Interviewer: A tryptophan stands out beside a phenylalanine on a helix of our target, cytochrome c.

The target sequence is: MTGVATAVLLLSTAAQAQLKPEEMVETRQAGYQFMSWNMGKIKAQVVDGEESYDQAKVAAAANAIAAIANSGMGSLYSPDTTTAQLGDKTRLKPEFFQNLDEAGRIGREFNTAANQLAKVAAEGDQAAIKKAFGDVGGSCKSCHDKFRAE

The starting minibinder, 63 residues long, is: DDDEDAASAALRKHAEYSVRQPGVDPDRLRRLADIFDSLDDDDEENRAARRRLIRAIREIESS

Backbone model:
Amino acid sequence: MTGVATAVLLLSTAAQAQLKPEEMVETRQAGYQFMSWNMGKIKAQVVDGEESYDQAKVAAAANAIAAIANSGMGSLYSPDTTTAQLGDKTRLKPEFFQNLDEAGRIGREFNTAANQLAKVAAEGDQAAIKKAFGDVGGSCKSCHDKFRAE
Amino acid sequence: DDDEDAASAALRKHAEYSVRQPGVDPDRLRRLADIFDSLDDDDEENRAARRRLIRAIREIESS
């Protein structure tokens, strides 16, 4: 009777692992919220000069951003997670899934910029950090401009 | 403070999904676990989230 036990285990595992569309949205928004908080720490120290520069703290913030960027964020996007399906629970336009080549390109640009920011933050070159910070912000803006509802 | 508490809650929510992704790269989970180590915040919810990440890494690497 080993086949019956196997089938029960597989069914239980699948039911527990799946996120609902609303949970996908909440999870990706949480990732962006955490990244934004860390971007603010870098901005205060390196871009605005409002706080004293601390290389270890800037590097930690940059590493946190890159870790989220590399965490598989793309799996949190499905056609059921746009404004067409969820209304005001998300700002993601349905055209995201009609333009996957462009969406993918922008997502890769963001990941590359986040990884570069972590690299130059570890090296401590404040001018390079400021440039990489701008590249991360620019890729965020590109995605928002094309795919985020007002 | 309130901003750090909100950021920690956001990180915990994100990590919860990351451990449930099929075929997830354990190096990605390790980097997330390292974030919890860098937080100044010492609370049980962060420690529990980190433990779930470490457990998932061990399961992937032992299979």

How do they meet?

Designer: The binder's first helix runs from that aromatic pair, target W37 and F34, toward target L19, while its second helix touches target A64, A67 and N70. All structures and binding effects here are computed, and none has been tested experimentally. Each candidate is compared with the reference, the best design so far.

Interviewer: What about L to M at position 11, where the binder rests against target F34?

Designer: Predicted binding is reduced. Methionine keeps that contact and adds target I68, so the contacts don't explain the loss.

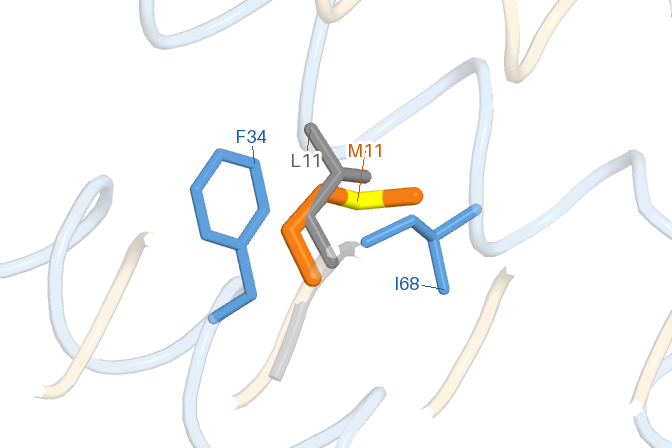
L to M at position 11, with the old side chain gray, the new one orange, and target F34 and I68 blue. These views use one predicted model apiece and draw its polar contacts as dashes; some don't hold up in repeat predictions, and the text doesn't count them.

Interviewer: Take A to H at position 7, L to Q at 11, R to Y at 31 and L to M at 32. Both A7 and L11 touch target F34, A7 also meets W37, and the other two graze target A67.

Designer: Predicted binding is greatly reduced, and no reliable pose emerges. Polar groups may suit the aromatic patch poorly, but no single swap can be blamed.

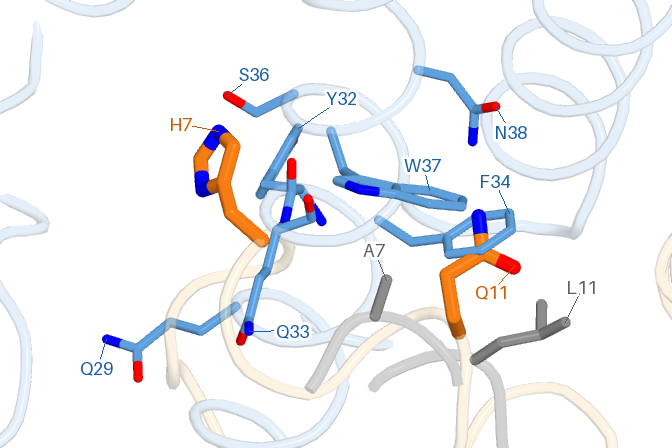
A to H at position 7 and L to Q at 11, overlaid on the reference pose near target F34 and W37.

Interviewer: Consider E to Y at position 4, R to E at 20, R to F at 28 and R to Y at 31. Binder E4 touches target W37, R20 and R28 hydrogen-bond to target backbone, and R31 makes only glancing contact.

Designer: This leaves predicted binding sharply reduced, with no dependable placement. Losing the arginine hydrogen bonds may contribute.

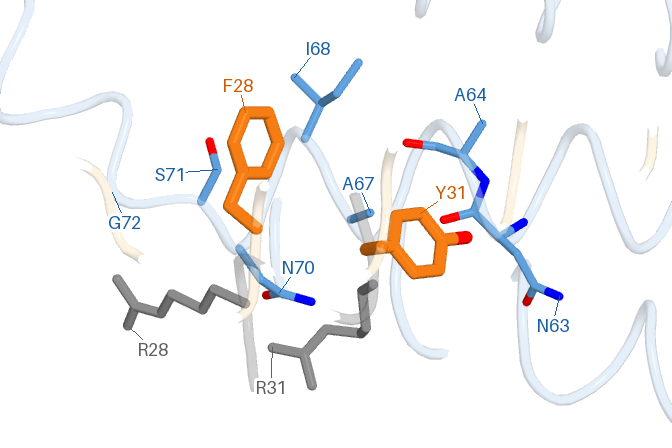
R to F at position 28 and R to Y at 31, near target A67, N70 and S71.

Interviewer: And V to A at position 24, a loop residue without lasting target contact?

Designer: Predicted binding is improved, making this the reference. Alanine has no lasting contact either, but binder Q21 gains target L76, while binder K13 loses its salt bridge to target E26. The loop may settle differently.

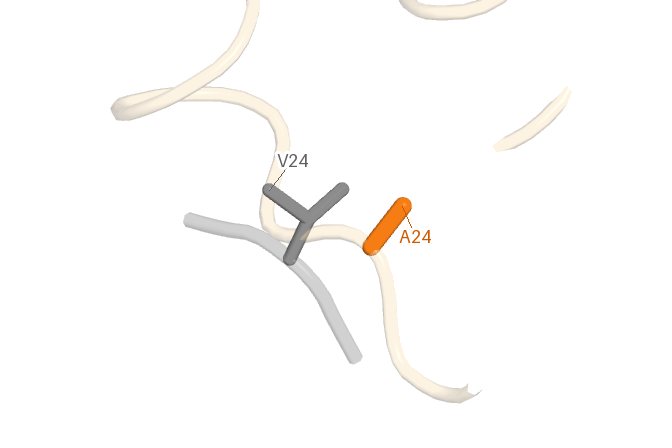
V to A at position 24, with no target residue close enough to draw.

Interviewer: Binder A7 lies against target F34 and W37. What does A to Y at position 7 do?

Designer: Predicted binding is greatly reduced. Tyrosine keeps both contacts and adds target Q33, but binder A10, Y17 and R20 lose touch with target Q33, E23 and L19, respectively. The ring may disturb how the helix sits.

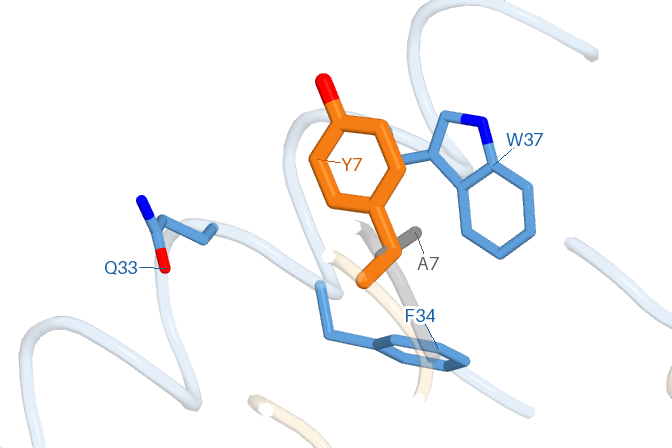
A to Y at position 7, beside target Q33, F34 and W37.

Interviewer: Suppose we combine L to E at position 11, H to S at 14, S to F at 18 and R to L at 28. Binder L11 touches target F34, H14 hydrogen-bonds to target T27 and S71, S18 grazes T27, and R28 bonds to target N70.

Designer: Predicted binding is much reduced, and the pose is uncertain. Lost hydrogen bonds and a charge beside target F34 are plausible causes.

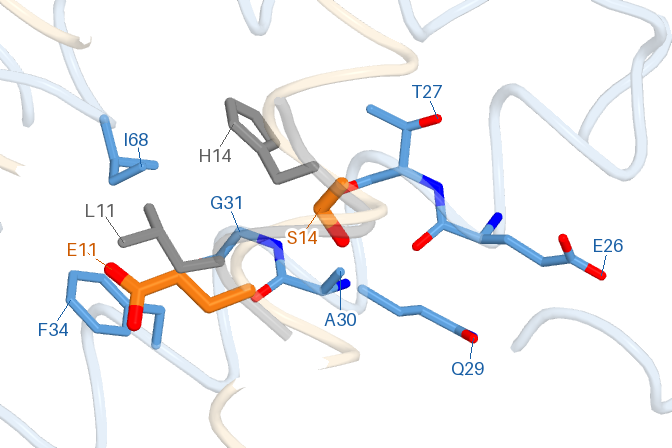
H to S at position 14 and L to E at 11, overlaid on the reference pose near target T27, F34 and I68.

Interviewer: How about A to T at position 7, against target F34 and W37?

Designer: The candidate shows greatly reduced predicted binding and no trustworthy pose. Even a small branched side chain may crowd those rings, and threonine favors helices less than alanine does.

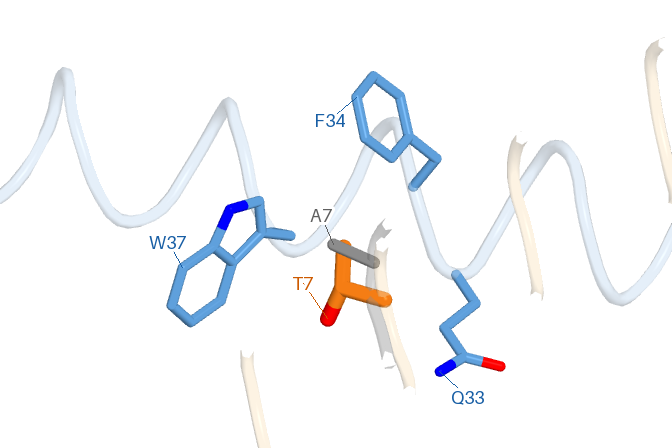
A to T at position 7, with target Q33, F34 and W37.

Interviewer: And A to M at position 7, facing the same rings?

Designer: Again, predicted binding is sharply reduced. Methionine touches both rings and target Q33, which binder A10 loses. Flexibility apparently cannot offset the extra bulk.

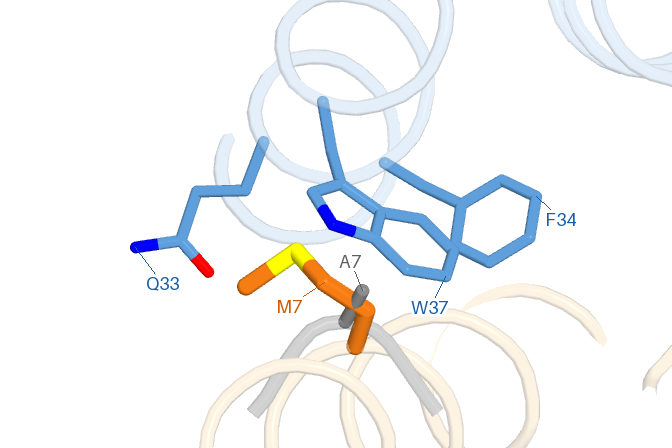
A to M at position 7, near target Q33, F34 and W37.

Interviewer: Take D to E at position 3, A to T at 10, P to I at 22 and L to F at 32. Binder D3 brushes target W37, A10 meets target A30 and Q33, P22 has no regular partner, and L32 touches target S71.

Designer: Predicted binding is greatly reduced, without a reliable pose. Larger residues at 10 and 32 might hold the helices off the target.

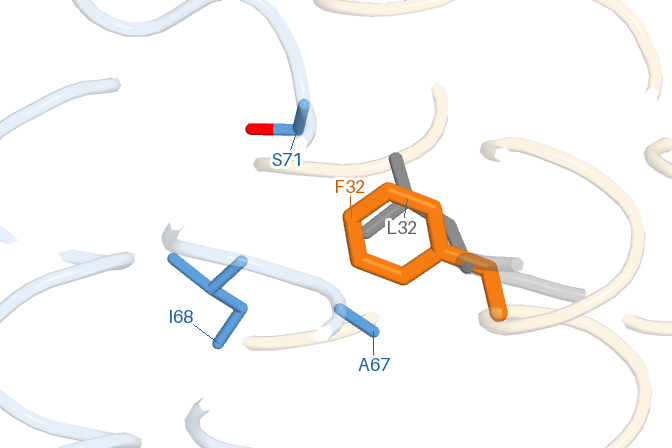
L to F at position 32, beside target A67, I68 and S71.

Interviewer: Binder S18 only grazes target T27. What follows from S to L at position 18?

Designer: Predicted binding is improved, and the swap joins A24 in the reference. Leucine reaches target S71 and L76, probably filling a partly hydrophobic space. Binder Q21 trades its hydrogen bond with target S75 for one to the backbone of target L19.

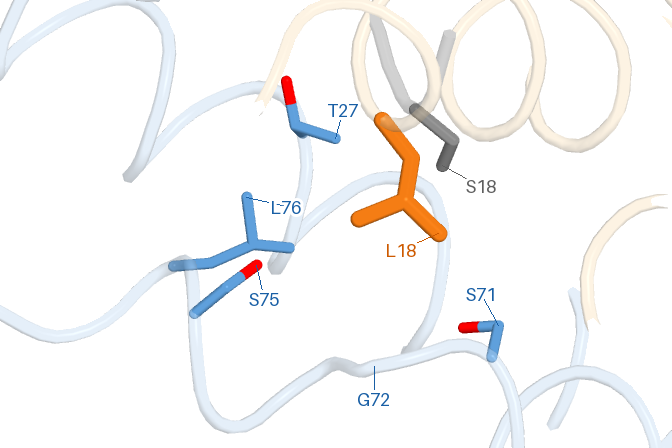
S to L at position 18, among target T27, S71 and L76.

Interviewer: Consider S to T at position 8, R to K at 31, A to L at 33 and I to V at 35. Binder S8 and A33 lack stable contacts, R31 skims target A67, and I35 meets target F34, A64 and A67.

Designer: Together they give improved predicted binding, so all four enter the reference. Binder T8, K31 and L33 engage no more than their predecessors, V35 keeps target F34 and A64, and binder A7 loses F34. These contacts neither explain the gain nor single out a swap.

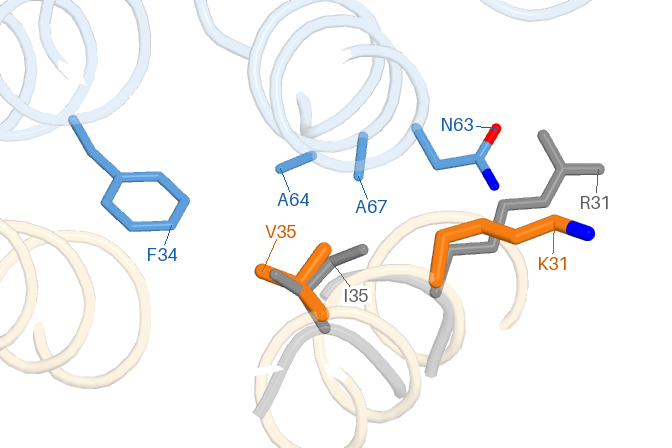
I to V at position 35 and R to K at 31, near target F34, A64 and A67.

Interviewer: What of K to N at position 13, Y to F at 17, R to I at 20 and K to Y at 31? In order, the old residues touch target A30; L19, E23 and T27; A17, L19 and E23; and, faintly, A67.

Designer: Predicted binding is greatly reduced, with no convincing placement. Isoleucine cannot reproduce arginine's hydrogen bond to target A17 or its salt bridge to E23, which may contribute.

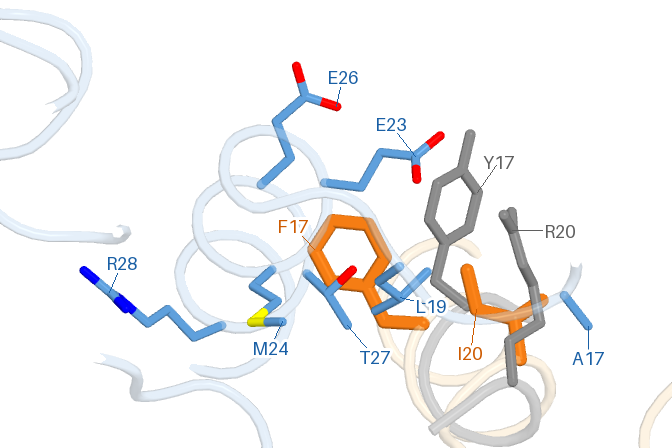
R to I at position 20 and Y to F at 17, overlaid on the reference pose near target A17, L19 and E23.

Interviewer: And A to W at position 7, where alanine now touches just target W37?

Designer: Predicted binding is heavily reduced, and the pose is unresolved. There is probably too little room for a second tryptophan.

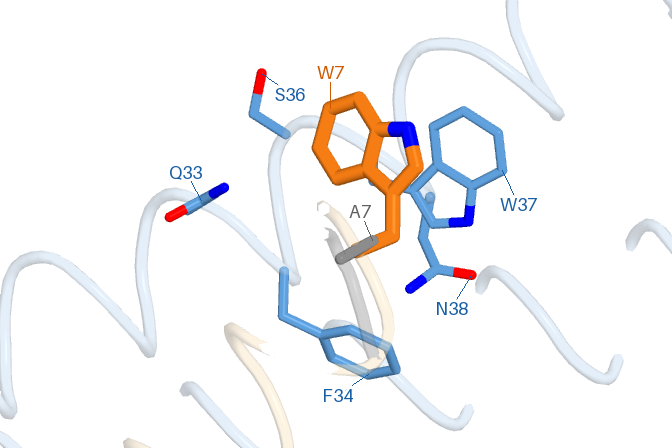
A to W at position 7, overlaid on the reference pose beside target F34 and W37.

Interviewer: Binder Y17 covers target L19, E23 and T27. How does Y to V at position 17 fare?

Designer: Predicted binding is essentially unchanged, so tyrosine stays. Valine keeps target L19 and T27. Binder R20 loses target A17 and L19, while binder H14, L18 and Q21 gain contacts, perhaps compensating.

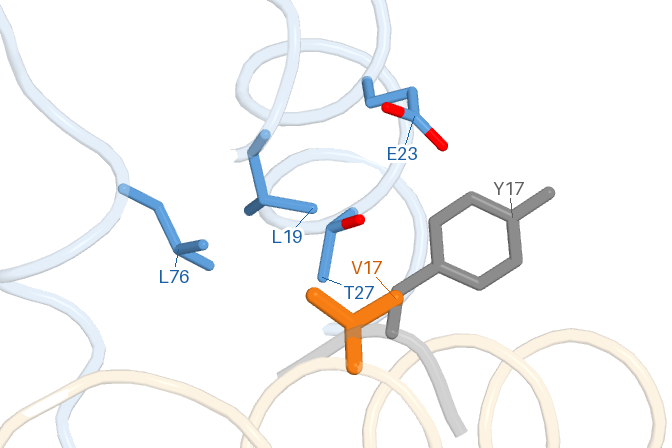
Y to V at position 17, among target L19, E23, T27 and L76.

Interviewer: Take L to E at position 11, L to G at 18, R to V at 20 and L to M at 32. Their respective target partners are F34; S71 and L76; A17, L19 and E23; and A67 and S71.

Designer: The combination leaves predicted binding greatly reduced and the placement unclear. Lost hydrophobic packing, missing arginine bonds and a helix-loosening glycine could all matter.

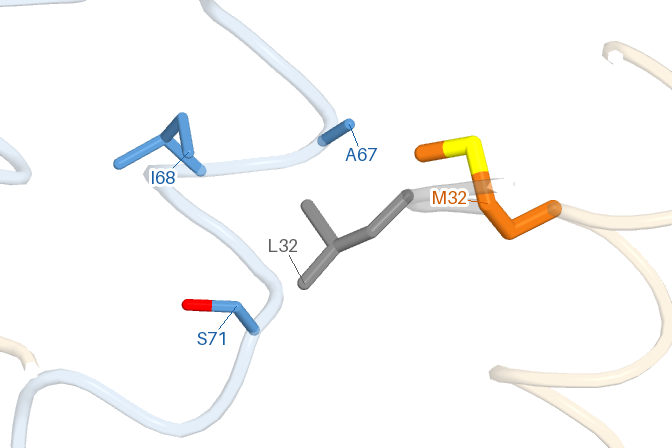
L to M at position 32, overlaid on the reference pose near target A67, I68 and S71.

Interviewer: What about E to Q at position 4, against target W37?

Designer: Predicted binding is roughly unchanged, and the reference keeps glutamate. Glutamine makes the same contact, suggesting the charge matters little.

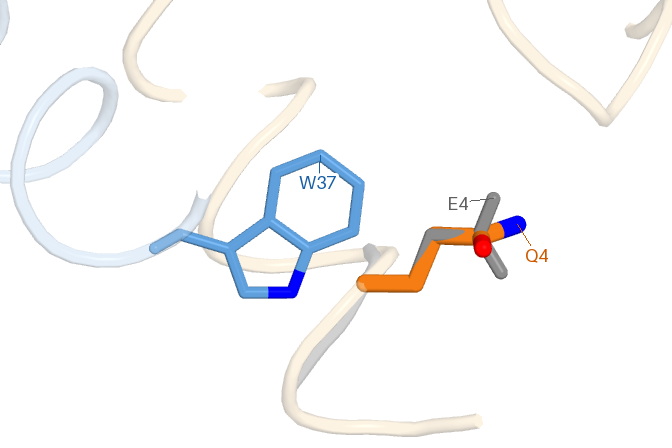
E to Q at position 4, beside target W37.

Interviewer: Consider H to T at position 14, Y to W at 17, L to H at 18 and R to T at 28. Binder H14 bridges target T27 and S71, Y17 covers target L19, E23 and T27, L18 meets target S71 and L76, and R28 bonds to target N70.

Designer: Predicted binding is greatly reduced, and the binder shifts. Its T14 hydrogen-bonds to the backbone of target G31, and H18 to target S71. Binder W17 reaches target L76, and T28 touches S71. Binder R20 loses its partners, so the new contacts probably cannot replace the old network.

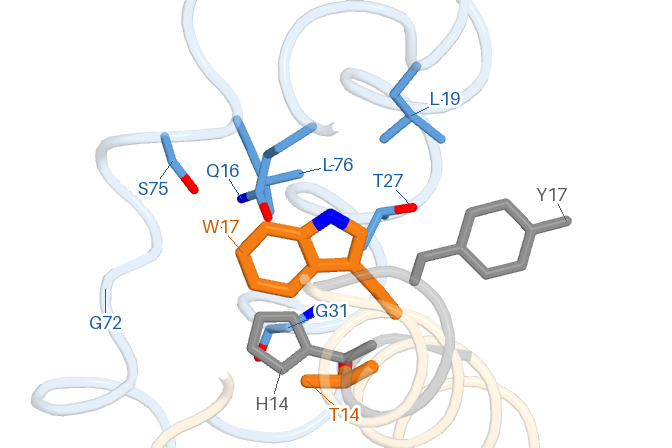
H to T at position 14 and Y to W at 17, near target L19, T27, G31 and L76.

Interviewer: Which design comes out best?

Designer: The one carrying T8, L18, A24, K31, L33 and V35. Its interface is confidently modeled, and predicted binding is greatly improved over the start.

Its sequence is: DDDEDAATAALRKHAEYLVRQPGADPDRLRKLLDVFDSLDDDDEENRAARRRLIRAIREIESS

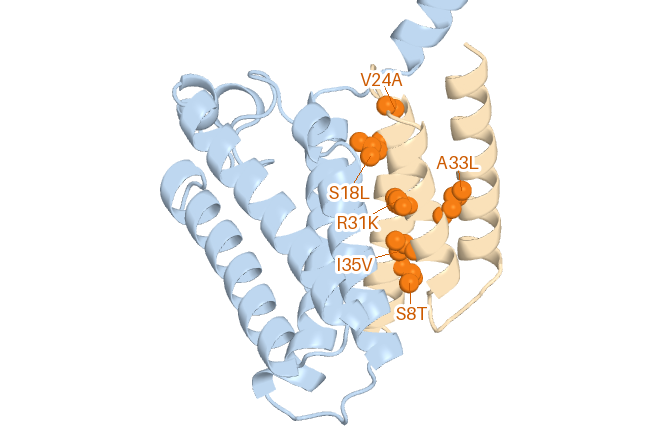
The final complex, with the target pale blue, the binder pale orange and changed side chains as orange spheres.

Interviewer: What does this target want from a binder?

Designer: The predictions most clearly favor tiny alanine at position 7 against target W37, and leucine at 18 against target S71 and L76. Beside target F34, they prefer leucine to methionine at 11 and accept valine at 35.

The favored designs also keep binder H14 bonded to target T27 and S71, R20 to target A17 and E23, and R28 to target N70, with small A10 and hydrophobic L32 alongside, though evidence for these comes only from combined swaps. Position 4 tolerates glutamine, 17 tolerates valine, and alanine at 24 seems to help indirectly. The predictions argue against enlarging position 7 and, less certainly, against polar residues at 11 or stripping away those hydrogen bonds.